# Nanobody replacements against a PepSY-like domain

The target is a beta-lactamase-inhibitor-like PepSY-like domain-containing protein from unclassified Bacteroidota.

Target sequence: MSFSFLKKDHKSIPEFINLKLFTFFPRAINIEWNKNQNTFEALFYMDEVELIAKLNDKGELIEYKKNIRKNEIPETVRLKTCEHGEIMSAIAIYFGEKEHYEIIIRQKDLVRYLLILDSQGTLLEKRMV

Starting nanobody: QVQLQESGGGLVQAGGSLRLSCAASGSTRSINEVGWYRQAPGKQRELVAVITGFGTSYADSVKGRFTISRDNAKNTVYLQMDSLRPEDTAVYYCNALSGFFEQKSYWGQGTQVTVSS

A model of the two together, with the target as the first chain:
């Protein structure tokens, strides 16, 4: 009987990394891990919101992103974004003490753009995607 | 990462219907947008319909005739095309946008739709 019919489905990540995620996101569920060089990324849900979190190899939270609803976009950010087109999706990005917004818009010609704004509504980047 | 496979194209008479499918595999949880595009010979690729968590949107040329929908359990997005016209003849492509992974987009290989008069 060959060893090949024994399966291991576990994503191999250090146990302490998994535990550190719960210190930041206590109600995380349906967690899917990826390793990228010296960082670990968790895709998960918490409170019915989809998130991705990035931890370093010391278990420190580097950055996290969450899909947000249209009504969760700060008014200053939403007003600035609407000057550029119809909002198709929005992601809040948290890193350090900063909060940025990645917003996909489409203009009347249906061309798709990524806008990145800070929490004050300052446009930091606009590029076609 | 993400692989997209279109199906459901073919030959149909004007006034007929077709349903296209776009099946996604790989890292599909990160997808925030799926759209259907089409390209007729000698023309630029154009958006036909798009679906996101915020809703759906359609090109003016297909409103009322085409309907985009999704089945999350099957990781599949559909384009129902009714009242087809010869000018709908094109290769139809699906495109997925991965929000969490740098807003990278992925294309399928396309499926031919031919509408005869």

Every structure and binding outcome here is a computational prediction, and none comes from an assay. Numbering runs sequentially along each chain, without an antibody scheme.

The site lies mostly on the target's β-strands. The binder's CDR1 and CDR3 meet target Leu43, Tyr45, Ile52 and Ile91, while CDR2 lies against target Met88 and its neighbours. Binder Glu33 pairs with target Arg106 and Arg112. Each mutant is made from and compared with the incumbent, the best design so far.

## F100D and F101Y

Entry for F100D with F101Y: relative to the incumbent, predicted binding deteriorates sharply. In the incumbent's CDR3, Phe100 nestles among target Leu43, Leu51, Ile52, Ile91 and nearby polar residues, while binder Phe101 also covers target Leu43 and Ile52. The mutant cannot be placed reliably. Aspartate would put a charge into a largely nonpolar patch, a plausible cost, though the tyrosine may contribute. Neither replacement is kept.

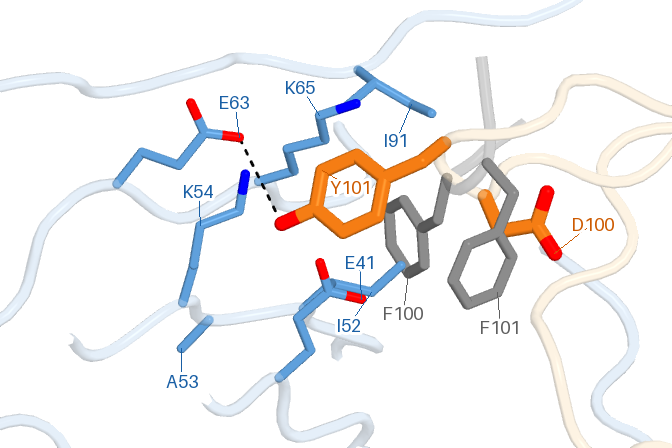
F100D and F101Y, with old side chains in gray, new ones in orange and target residues, including Ile52, Lys65 and Ile91, in blue. Dashes in these pictures mark polar contacts in a single prediction; only those that persist from model to model count as bonds in the text.

## F54P and F100L

Note on F54P with F100L: predicted binding goes far down. Binder Phe54, in CDR2, rests against target Ile68 to Lys70 and Ile87 to Ala90. No dependable pose emerges for the mutant. Proline and leucine are both nonpolar, but they may cover too little of the surface under the two rings, and proline also restricts the backbone. The incumbent stays.

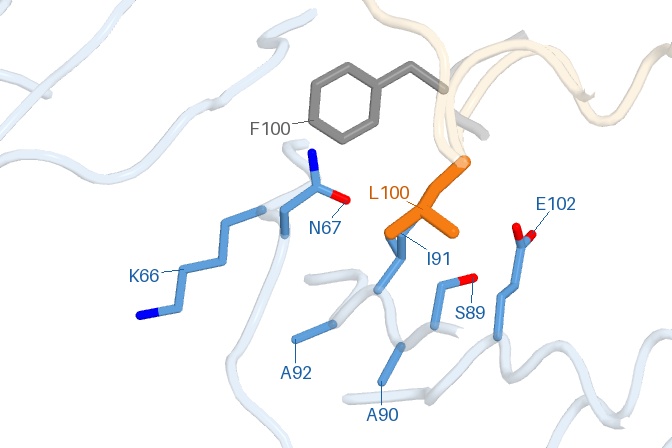
F100L laid onto the incumbent's pose, beside target Lys66, Asn67 and Ile91.

## L97N and F101M

The L97N, F101M mutant is expected to bind much less avidly than the incumbent. Binder Leu97, in CDR3, originally leans on target Ile104 and Arg112. Asparagine makes that position polar, and methionine trades the flat ring of binder Phe101 for a flexible chain. Weaker nonpolar packing is a reasonable inference, but the mutant's placement is too uncertain to show it. Both replacements are dropped.

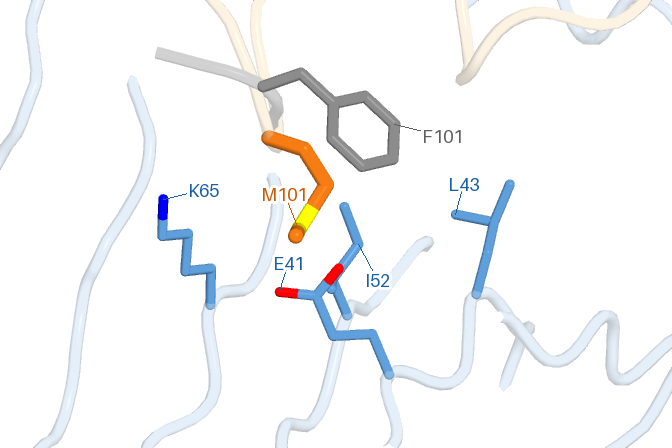
F101M with target Glu41, Leu43, Ile52 and Lys65.

## T52N and Q103R

When T52N and Q103R are modelled, the complex is strongly destabilized. In the incumbent, binder Thr52 touches target Met88 and hydrogen-bonds to its backbone, and binder Gln103 lies against target Ile104 and Leu114. The new contacts cannot be established. Asparagine may miss the geometry of threonine's hydrogen bond, and arginine may suit nonpolar neighbours poorly. Neither goes forward.

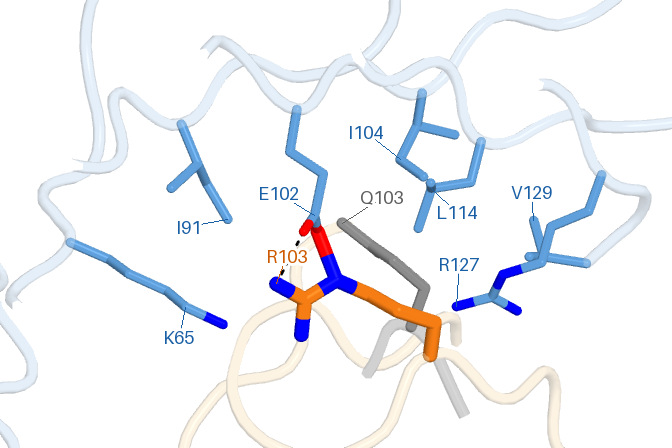
Q103R with target Ile104, Leu114 and Arg127.

## F54I and F101Y

Introduced into this binder, F54I and F101Y severely impair predicted binding. The pose shifts, and binder Ile54 finds no lasting contact where phenylalanine had a broad seat. Binder Tyr101 keeps target Ile52 but loses Leu43. Elsewhere, binder Leu47 leaves target Leu110, and binder Phe100 leaves target Asn67. The shorter, branched isoleucine probably cannot stand in for the ring, although its effect is not isolated. The incumbent stays.

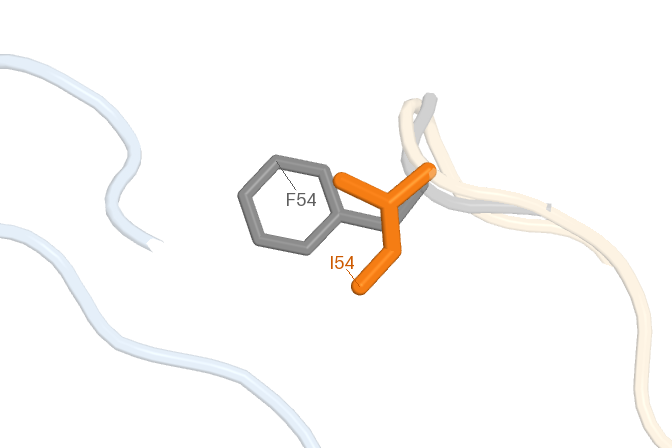
F54I with the old binder laid onto the new pose and no target residue near enough to draw.

## G99D and F100Y

Entry for G99D with F100Y: computed binding deteriorates greatly. Binder Gly99 only grazes target Ile91 and Glu102. In a shifted pose, its aspartate replacement hydrogen-bonds to target Tyr45 but sits near the like charge of target Glu50. Binder Tyr100 makes a backbone hydrogen bond with that glutamate and touches target Asn67, yet loses the phenylalanine's nonpolar partners. The new hydrogen bonds apparently fail to offset repulsion and lost packing. The pair is set aside.

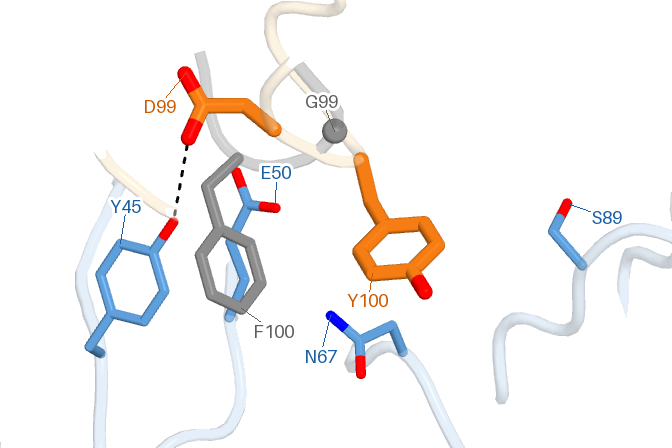
G99D and F100Y near target Tyr45, Glu50 and Asn67, with the old binder laid onto the new pose.

## N32T and S105I

Note on N32T with S105I: predicted binding falls steeply. Binder Asn32, in CDR1, only brushes target Asn67, Ser89 and Ile91, and binder Ser105 just reaches target Arg112. The mutant has no trustworthy pose, and these faint contacts do not explain so large a loss. Neither replacement is kept.

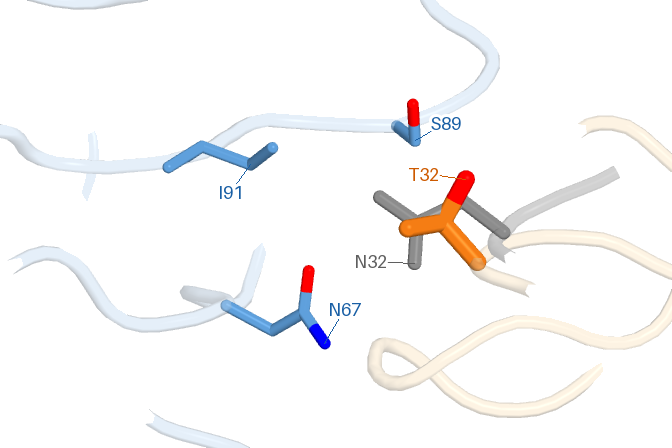
N32T with target Asn67, Ser89 and Ile91.

## T52V and G99W

The T52V, G99W mutant is predicted to bind far less avidly than the incumbent. Valine matches the shape of binder Thr52 but has no hydroxyl to offer the backbone of target Met88. Tryptophan adds great bulk at binder position 99, where glycine leaves the loop room to turn. Either change could be responsible, and the mutant's arrangement is unresolved. The incumbent stays.

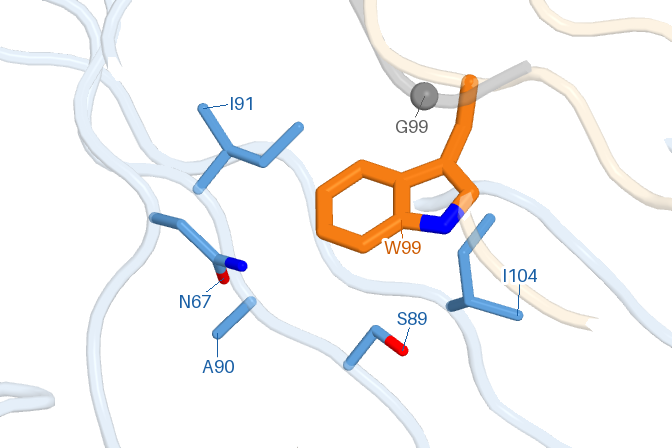
G99W with target Asn67, Ser89, Ile91 and Ile104.

## R29H and E102W

When R29H and E102W are modelled, the complex loses much of its stability. Binder Arg29, in CDR1, forms a salt bridge with target Glu32, hydrogen-bonds to the backbone of target Asn30 and lies along target Leu43 and Tyr45. Binder Glu102 scarcely meets target Arg127. Histidine, shorter and mostly neutral, probably cannot do the arginine's work, but no reliable pose confirms this or clears the tryptophan. Both are dropped.

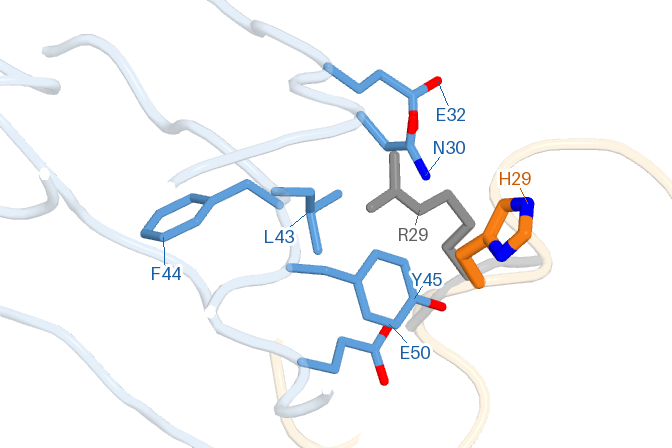
R29H laid onto the incumbent's pose, near target Asn30, Glu32, Leu43 and Tyr45.

## L97K and F100S

Introduced together, L97K and F100S impair predicted binding, though less severely than the preceding pairs. Binder Lys97 loses the leucine's contact with target Ile104 and lies against the like-charged target Arg112. Binder Ser100 gives up the ring's nonpolar contacts, keeps target Asn67 and bonds to target Glu50 through backbone and side chain.

Elsewhere, binder Ser57 gains a hydrogen bond to target Arg106, binder Glu33 loses its salt bridge to that arginine, and binder Thr52 loses its packing against target Met88. The added hydrogen bonds may partly cushion the losses. The incumbent stays.

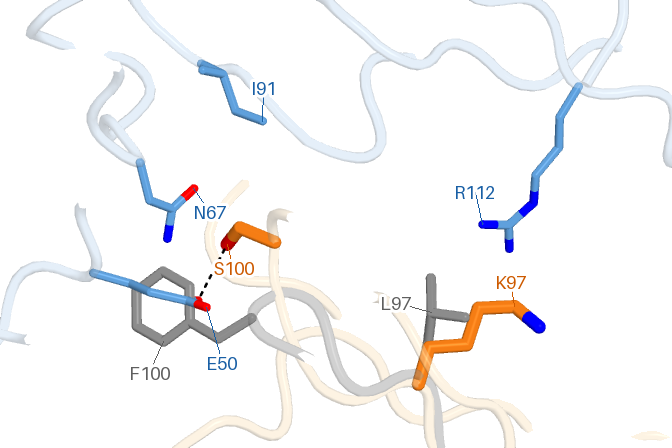
L97K and F100S near target Glu50, Asn67, Ile91 and Arg112, with the old binder laid onto the new pose.

## F54I and L97V

Entry for F54I with L97V: predicted binding deteriorates heavily. Both replacements stay hydrophobic but are smaller and branch close to the backbone. The mutant cannot be positioned with confidence. Reach may matter, from binder position 54 toward target Met88 and from binder position 97 toward target Ile104. F54I again accompanies a large loss, and again is not tested alone. Neither goes forward.

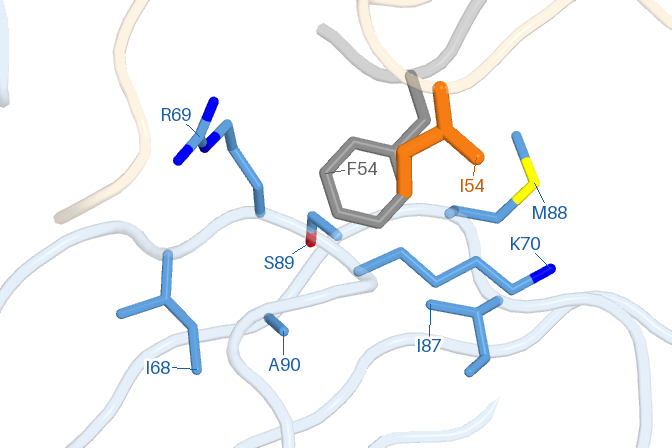
F54I with target Ile68 to Lys70 and Ile87 to Ala90.

## R29S and S30D

Note on R29S with S30D: computed binding drops a long way. Serine lacks the charge and length with which binder Arg29 reaches target Glu32. Binder Ser30 lightly touches target Glu50, so aspartate there could be repelled. A more negative CDR1 plausibly suits this acidic edge poorly, though there is no dependable pose to check. The pair is set aside.

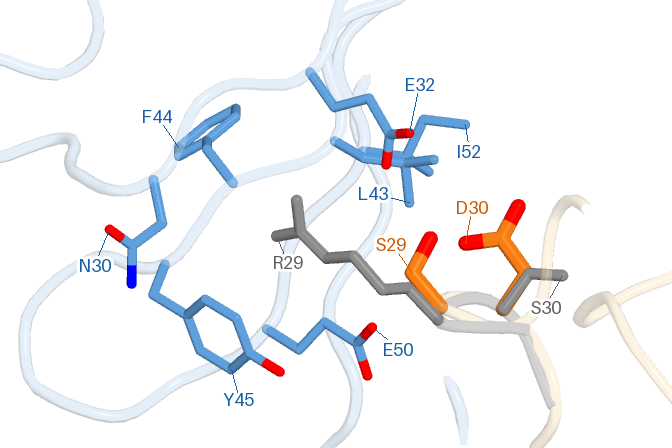
R29S and S30D laid onto the incumbent's pose, near target Glu32, Tyr45 and Glu50.

## N32Y and L97K

The N32Y, L97K mutant is expected to bind much more weakly than the incumbent. Its placement is uncertain. Binder Lys97 may again face repulsion from target Arg112, while binder Tyr32 may crowd target Asn67, Ser89 and Ile91. The small threonine at binder position 32 also accompanies a large loss, however, so bulk alone is an incomplete explanation. The starting design remains the incumbent.

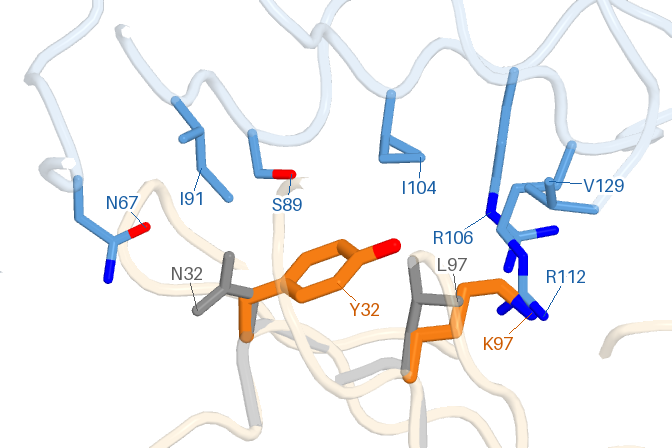
N32Y and L97K laid onto the incumbent's pose, near target Asn67, Ile91, Ile104 and Arg112.

## S57K and S105M

When S57K and S105M are modelled, the complex is stabilized. Binder Ser57, in CDR2, hardly reaches target Glu86. Lysine spans the gap, forms a salt bridge and lays its long chain against target Arg106 and Leu110. Binder Met105 has no persistent contact where serine grazed target Arg112.

Elsewhere, binder Arg29 gains a salt bridge with target Glu50 and binder Ser30 a backbone hydrogen bond with target Tyr45, although binder Glu102 nears the like-charged target Glu41. The lysine's contacts offer a plausible reason, but neither replacement is isolated. Both carry forward in the new incumbent.

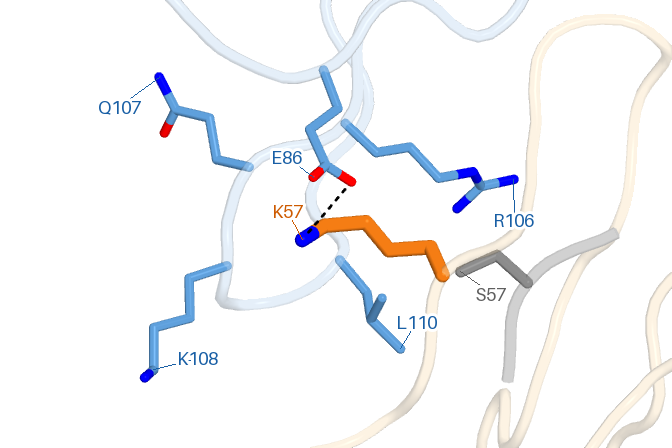
S57K with target Glu86, Arg106 and Leu110.

## S30T and Y58E

Introduced into the new incumbent, S30T and Y58E improve predicted binding. Binder Thr30 keeps the backbone hydrogen bond with target Tyr45, and binder Glu58, like the tyrosine before it, only skims target Leu110. Binder Ala59 now settles against that leucine, while binder Asp60 approaches the like charge of target Asp109. A small CDR2 adjustment may help, but contacts at the replaced positions do not explain the gain. Both replacements are kept.

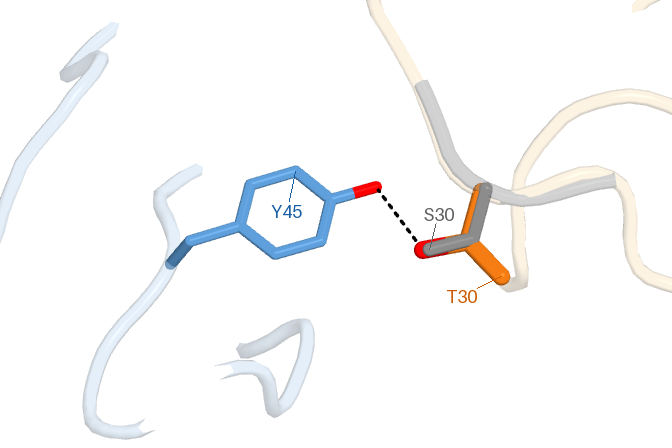
S30T with target Tyr45.

## The resulting design

The best design overall carries S30T, S57K, Y58E and S105M. It is predicted to bind far better than the start, with a confidently modelled interface.

Final sequence: QVQLQESGGGLVQAGGSLRLSCAASGSTRTINEVGWYRQAPGKQRELVAVITGFGTKEADSVKGRFTISRDNAKNTVYLQMDSLRPEDTAVYYCNALSGFFEQKMYWGQGTQVTVSS

Its CDR3 rings divide their work differently. Binder Phe101 now occupies the patch around target Leu43, Leu51, Ile52 and Ile91, while binder Phe100 lies against target Glu50, Asn67 and Ile91. Both make backbone hydrogen bonds with target Glu50.

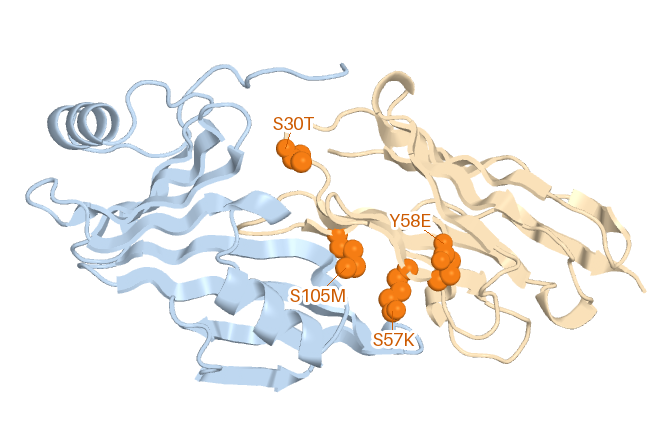
The final complex, with the target pale blue, the binder pale orange and side chains that differ from the start as orange spheres.

## What this target wants

The predictions favor phenylalanine at binder position 54, against the target's Ile87 to Ala90 strand, and at binder positions 100 and 101, over the region of target Ile52 and Ile91. Around these rings, they favor binder Thr52 bonding to the backbone of target Met88, and complementary charges: binder Arg29 at the acidic edge by target Glu50, binder Glu33 at target Arg106, and a long, positive binder Lys57 at target Glu86. Binder Leu47 and Ala59 supply nonpolar cover for target Leu110.

The predictions disfavor mutants that replace those rings, even with aliphatic residues or tyrosine, or that shorten binder Arg29. They also disfavor mutants that exchange binder Thr52, make binder Leu97 smaller, polar or positive, or alter the lightly engaged binder Asn32 and Gly99. Because every mutant carries paired replacements, each preference at a single position remains an inference.